# Mutating a nanobody against a polymer-forming cytoskeletal protein

The target is a polymer-forming cytoskeletal protein from Methanomicrobiaceae, possibly a single domain of it: MKVFRDGNTFIAPAGSYFEGNVKINGDFVVPPLTHFWGVLDVAGNLELGPRSSVKSRVLCRNAVIGPHTEINGPLRASGDVTICDSAKIKTIEAAGDVILRPGVETGDVKSEGTIYVYGKVKSGKLFGRQVKVLRDPIQNPNPVSEDPRVPLRKDRSSSL

The starting binder is a nanobody (VHH): QVQLVESGGGLVRPGGSLRLSCAASGSIGWGYILGWYRQAPGKQRELVARIGNAIITRYADSVKGRFTISRDNAKNAVYLQMNSLKPEDTAVYYCNALDYLRGGEQYWGQGTQVTVSS

Here is the predicted structure of the unmutated complex.
Amino acid sequence: MKVFRDGNTFIAPAGSYFEGNVKINGDFVVPPLTHFWGVLDVAGNLELGPRSSVKSRVLCRNAVIGPHTEINGPLRASGDVTICDSAKIKTIEAAGDVILRPGVETGDVKSEGTIYVYGKVKSGKLFGRQVKVLRDPIQNPNPVSEDPRVPLRKDRSSSL
Amino acid sequence: QVQLVESGGGLVRPGGSLRLSCAASGSIGWGYILGWYRQAPGKQRELVARIGNAIITRYADSVKGRFTISRDNAKNAVYLQMNSLKPEDTAVYYCNALDYLRGGEQYWGQGTQVTVSS
Repeated sequence: MKVFRDGNTFIAPAGSYFEGNVKINGDFVVPPLTHFWGVLDVAGNLELGPRSSVKSRVLCRNAVIGPHTEINGPLRASGDVTICDSAKIKTIEAAGDVILRPGVETGDVKSEGTIYVYGKVKSGKLFGRQVKVLRDPIQNPNPVSEDPRVPLRKDRSSSL
Repeated sequence: QVQLVESGGGLVRPGGSLRLSCAASGSIGWGYILGWYRQAPGKQRELVARIGNAIITRYADSVKGRFTISRDNAKNAVYLQMNSLKPEDTAVYYCNALDYLRGGEQYWGQGTQVTVSS
């Protein structure tokens, strides 16, 4: 399986399955429906597309983890982490802030910054400098389709 | 198919600021890398800034620290905030979308003129 490169940004091909460990020496943009059976080790920032999966641990700087993803091991980030709606992560450790969107299921979350919890989240223990629980603004009639920093639309099931 | 329409160009004095906007006709979200390119008369089109799905950005060296790219998927839009403008920033600015789900097919807007002069 080949990864496209554009400067320091690496891009996985659509529909990729990676059976071994993957090490990326830069930023990594992963399209939807991409599956990793081993460790995903990213030196830079990671954008993991919707409905993708990682069977083992994920290492990165900053991360945006797309909706309906599944990470069956620890996610360890040296920066900020955003977990989009309904993603399932085993555990989360971040040196920066952690944003948990509605429907997220995770184990323990450790952050050296603030943990933001939007709406209904299933988690283990939350360890942060502070924990802020915020109402889900999903009521907004102008939803983004897949933006990790804004509410999901009511018909999110039509996304990739 | 994505159609892209730029706006926000104009005439500005050196040191000024402009904000370019690009509206997309279809849903742009995961699967698109968005960017701004520019072309001055007699020169080749060059990358100005590019943004992945959310946080992964890249800037031309000539604009680092002065320009900021951002996107708002709720509005199907990408923006370029241009500060500390210089005469050498004078160009037609084009919005670009790279569809990496379809093997890197690119869509271009028609461009918006930015002129920086006294």

Residues are numbered sequentially along each chain, without an antibody numbering scheme. All structures and binding effects here come from computation, and none has been measured.

The site spans target strands carrying D6, I11, D27, V29, E47 and V64, along with neighboring loops. The nanobody's CDR2 runs alongside target E47, CDR1 lies against the stretch from E47 to P50 and reaches I11, and CDR3 approaches P31 and P32. The starting design is the first running best.

## I28L

Binder I28, in CDR1, has no lasting contact with the target. Does I28L raise, lower or preserve binding?

Prediction: It preserves binding, and the running best is unchanged. Leucine also stays clear of the target, so this exchange of similar side chains probably has little to act on.

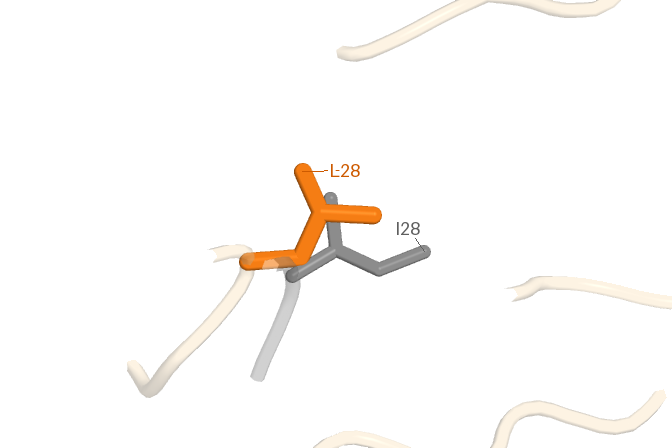
I28L, with the old side chain gray and the new one orange; target residues, blue in these close-ups, are too distant to appear here. These views use one predicted model apiece and draw its polar contacts as dashes; only those that persist from model to model count as bonds in the text.

## I56L

Binder I56, in CDR2, rests against target D27, V29, N45 and E47, and forms a backbone hydrogen bond with E47. Does I56L improve recognition of the target?

Prediction: No, recognition worsens sharply, and the mutation is dropped. The mutant cannot be placed reliably on the target. Isoleucine branches at its β-carbon and favors an extended backbone, so leucine, although the same size, may fit this stretch less well.

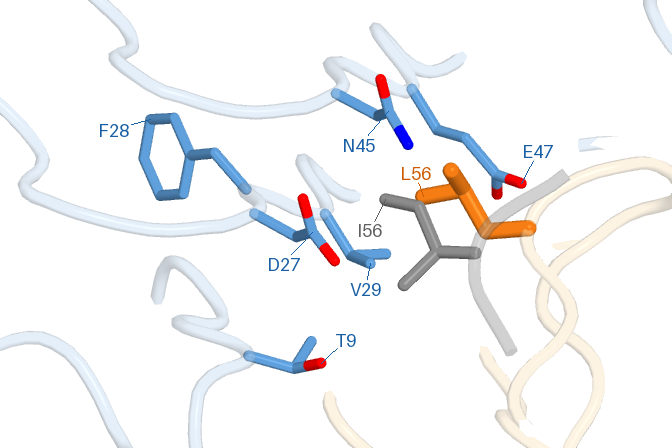
I56L beside target D27, V29, N45 and E47.

## I33F

Binder I33, in CDR1, touches target I11. Does I33F leave binding intact?

Prediction: Yes, and it improves it, so this mutant becomes the running best. F33 reaches both I11 and V29 of the target. As the binder resettles, its L101 gains target P31, while its W30 loses G66 and P67 and its I56 loses V29. The larger ring probably covers the hydrophobic patch well enough to outweigh those losses.

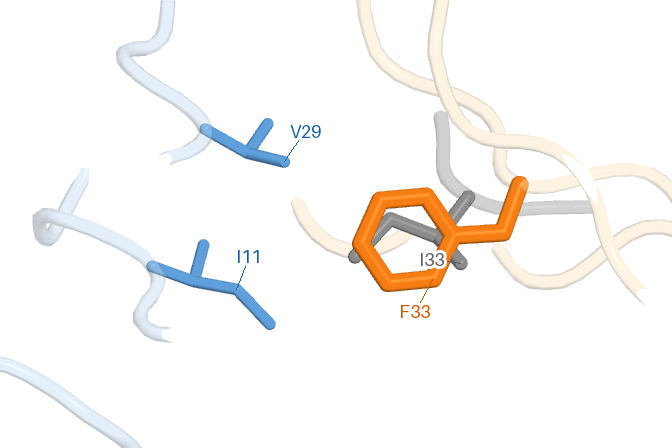
I33F with target I11 and V29.

## G29S

Binder G29, in CDR1, makes no persistent target contact. Is binding raised, lowered or preserved by G29S?

Prediction: It is preserved, and the mutation is not kept. Serine grazes S159 in the target's tail, and a change in seating returns binder W30 to target G66. These contacts appear too marginal to matter.

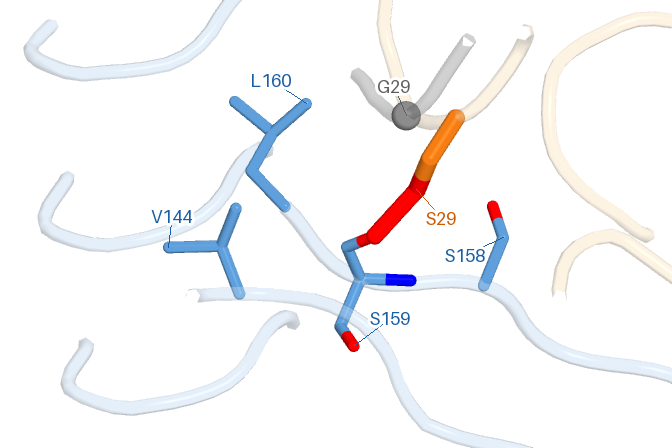
G29S near target V144, S158, S159 and L160.

## F33P

Binder F33 covers target I11 and V29. Does F33P give better recognition?

Prediction: No, recognition is much worse, and F33 stays. Proline holds neither residue, the binder moves, and its L101 loses target P31. Uncovering the hydrophobic patch is a likely cause, and proline's constrained backbone may also distort CDR1.

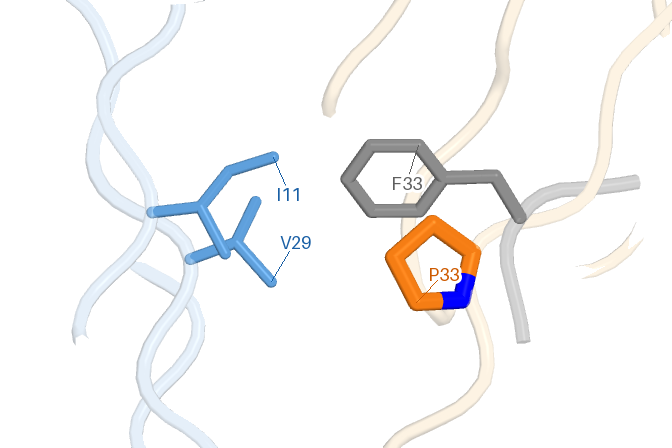
F33P with target I11 and V29.

## R50N

Binder R50, in CDR2, forms a salt bridge with target D6. Does binding survive R50N?

Prediction: No, it is severely impaired, so R50 is retained. Asparagine only brushes D6, although the repositioned binder recovers the contact between its I56 and target V29. A short, neutral side chain seems a poor substitute for arginine's reach and charge.

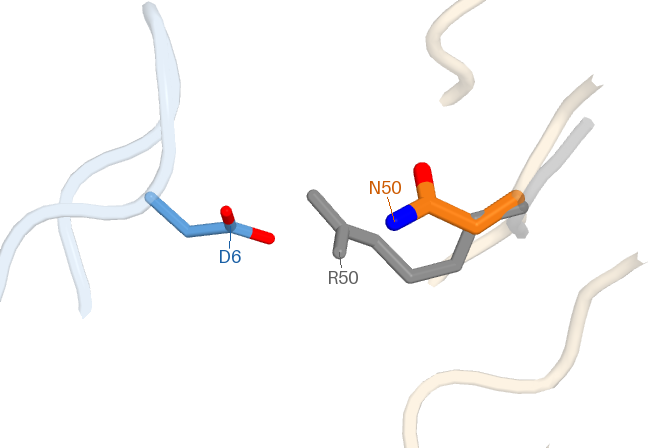
R50N with target D6.

## G29V

Binder G29 has no regular partner on the target. Does G29V strengthen, weaken or preserve binding?

Prediction: It preserves binding, leaving the running best as it is. Valine finds no partner either, though the binder adjusts and its W30 again meets target G66. With glycine, serine and valine faring alike, this position appears tolerant.

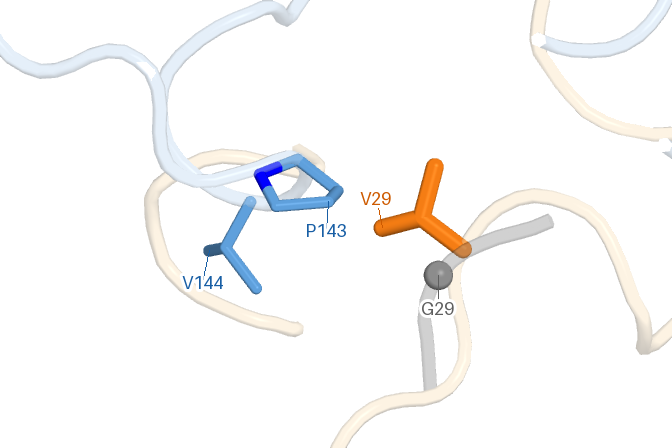
G29V near target P143 and V144.

## G29S/L34M

Neither G29 nor L34, both in the binder's CDR1, consistently touches the target. Does G29S/L34M improve recognition?

Prediction: Yes, recognition improves, and both mutations enter the running best. S29 grazes target L160, M34 stays off the interface, and binder W30 regains target G66 as the binder resettles.

G29S alone restored that same W30 contact without benefit, which points to L34M, either by itself or together with serine. The contacts do not explain the gain. Position 34 usually faces the nanobody's core, so methionine might alter how CDR1 is supported.

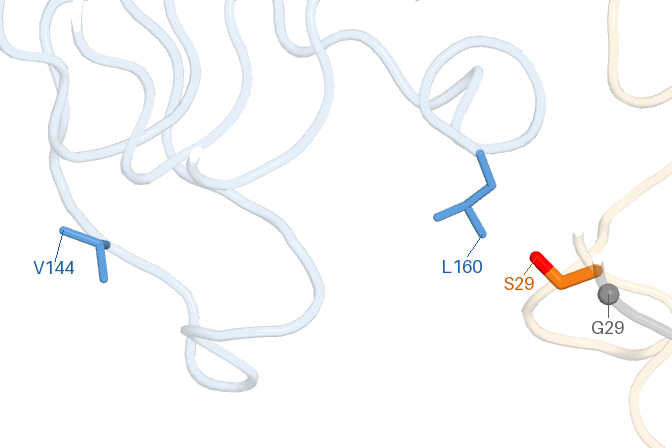
The G29S mutation of G29S/L34M, near target V144 and L160.

## I55L/I56S

In CDR2, binder I55 lies against target N45, E47, N62, A63 and V64, while I56 now touches T9, D27, N45 and E47. Both form backbone hydrogen bonds with E47. Does I55L/I56S leave binding intact?

Prediction: No, it impairs binding heavily, and the pair is discarded. No dependable bound arrangement emerges. Both positions lose their β-branching and serine also removes hydrophobic bulk, which may unsettle the backbone bonding. The effects of the two mutations cannot be separated.

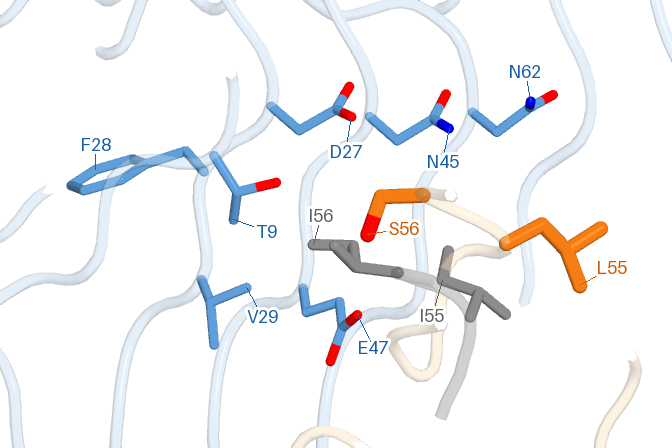
I55L/I56S beside target T9, D27, V29, N45, E47 and N62.

## R50H

Binder R50 pairs its positive charge with target D6. Does R50H raise, lower or preserve binding?

Prediction: It lowers binding greatly, and arginine stays. The binder shifts, and histidine makes a hydrogen bond to D6 in place of the salt bridge. Like asparagine, histidine is shorter than arginine, and it is mostly uncharged at neutral pH. Together these mutants suggest that polarity alone is insufficient here.

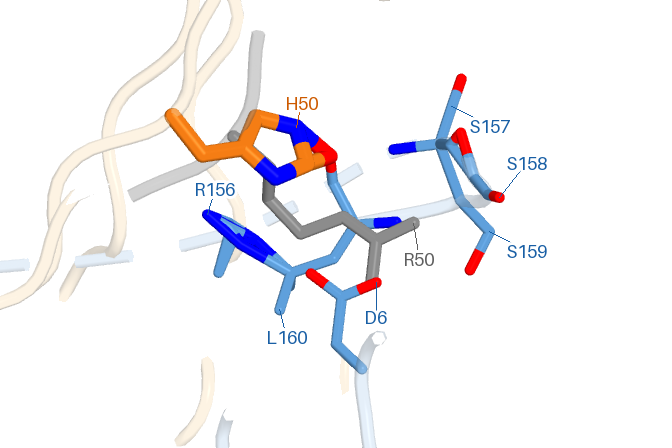
R50H with target D6 and the tail from R156 to L160.

## I55K

Binder I55 sits among target N45, E47, N62, A63 and V64, with a backbone hydrogen bond to E47. Is the target better recognized with I55K?

Prediction: No, recognition deteriorates sharply, and the mutation is set aside. The model finds no convincing placement for this mutant. Although target E47 offers an opposite charge, a long, flexible lysine probably cannot reproduce isoleucine's compact fit against A63 and V64.

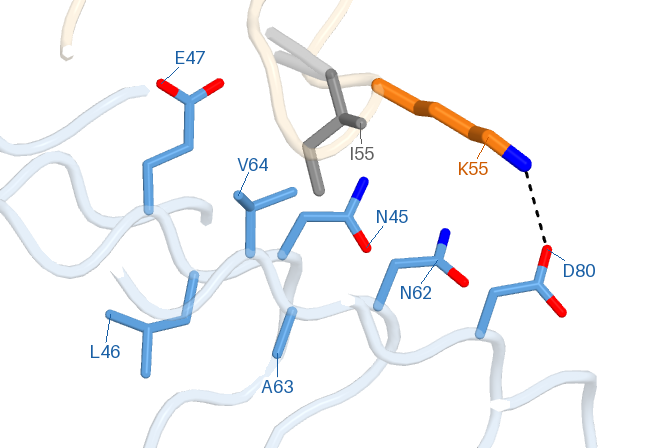
I55K among target N45, E47, N62, A63 and V64.

## N53S

Binder N53, in CDR2, lies against target E47 and hydrogen-bonds to it through both backbone and side chain. Does N53S leave binding intact?

Prediction: No, binding suffers badly, so N53 remains. Serine keeps only the backbone bond, while binder A54 comes to rest against E47 in the altered complex. The hydroxyl is probably too short to replace asparagine's amide.

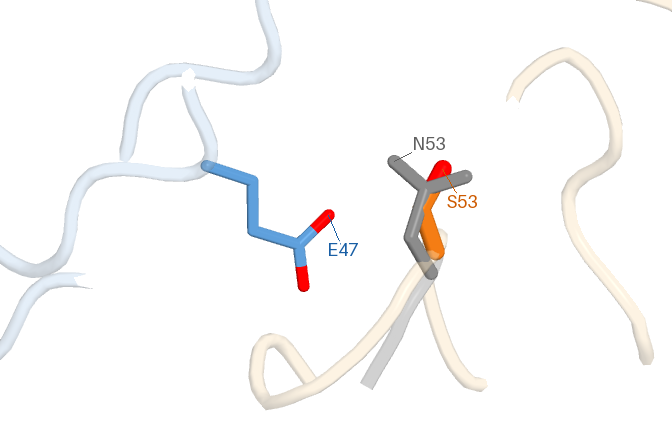
N53S with target E47, the old binder superimposed on the new pose.

## G52R/Y100G

Binder G52, in CDR2, only skims target E47, and binder Y100, in CDR3, leans on target V29 and P31. Is binding raised, lowered or preserved by G52R/Y100G?

Prediction: It is lowered substantially, and neither mutation is kept. How this mutant would sit on the target is uncertain. Arginine may crowd the interface, and glycine removes an aromatic ring from a hydrophobic surface, so either or both could be responsible.

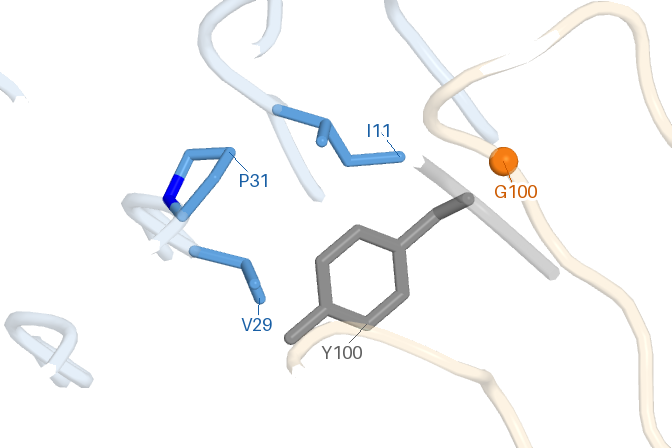
The Y100G mutation of G52R/Y100G with target I11, V29 and P31, the mutant superimposed on the earlier design's pose.

## G52K/I55T

Binder G52 has a glancing contact with target E47, while I55 bonds to E47 through the backbone and fills the space by N45, N62, A63 and V64. Does G52K/I55T confer improved recognition?

Prediction: No, recognition is far poorer, and the running best stands. The modelled complex is too uncertain for its contacts to be read. Lysine may be too long for position 52, and threonine keeps the branching at 55 but is smaller and more polar. Neither can be blamed individually.

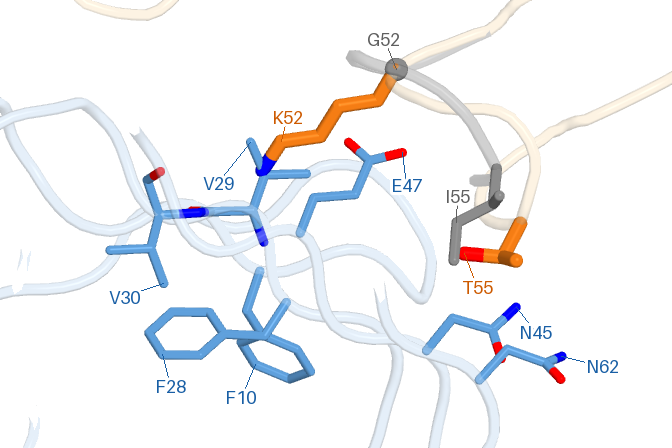
G52K/I55T near target F28, V29, N45, E47 and N62, the mutant superimposed on the earlier design's pose.

## G52T

Binder G52, lacking a side chain, just reaches target E47. Does G52T leave binding intact?

Prediction: Yes, and it improves it, making this mutant the running best. T52 nestles against target V29 and hydrogen-bonds to E47, while the binder adjusts and its I56 gives up the backbone bond to E47. Threonine seems suited to a small gap between hydrophobic and acidic neighbors, offering a methyl group to one and a hydroxyl to the other.

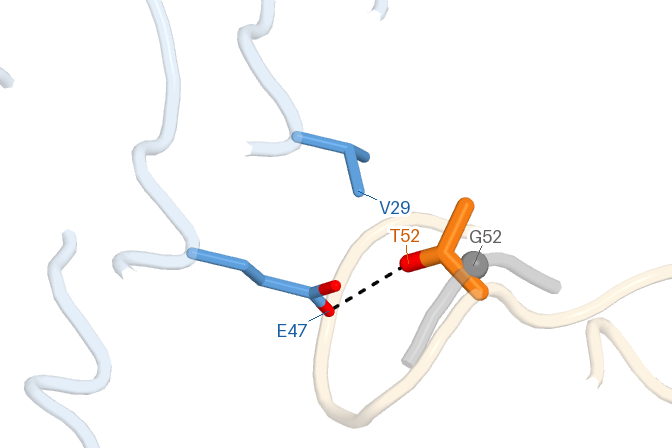
G52T with target V29 and E47.

## What this target wants from a binder

The best design overall carries G29S/I33F/L34M/G52T: QVQLVESGGGLVRPGGSLRLSCAASGSISWGYFMGWYRQAPGKQRELVARITNAIITRYADSVKGRFTISRDNAKNAVYLQMNSLKPEDTAVYYCNALDYLRGGEQYWGQGTQVTVSS

It is predicted to bind far better than the starting design, and its interface is modelled with confidence.

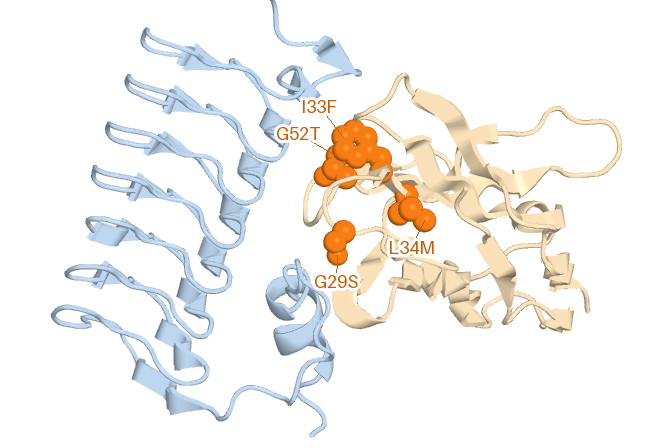
The whole final complex, with the target pale blue, the binder pale orange and side chains that differ from the start shown as orange spheres.

The predictions favor a CDR2 fitted closely around target E47, with backbone hydrogen bonds from binder residues 53 to 55. They favor a small, hydroxyl-bearing threonine at 52, an asparagine amide at 53, and β-branched, hydrophobic isoleucines at 55 and 56. Target D6 is best met by a long, positive side chain at binder position 50. Binder R58 also forms a salt bridge with D6, but is never varied.

The hydrophobic surface at target I11, V29, P31 and P32 is covered by binder F33, Y100 and L101, with the clearest evidence for an aromatic ring at 33. Binder W30, also never varied, spans target E47 to P50, V64, G66 and P67. Positions 28 and 29 tolerate the single mutations tried, although S29 hydrogen-bonds to the backbone of target V144 in the final model. M34 is favored alongside S29 despite lying off the interface.

The predictions argue against proline at 33, short neutral residues at 50, serine at 53, lysine at 55 and even the conservative leucine at 56. Long, basic residues at 52 and glycine at 100 also warrant caution, though they appear only in double mutants.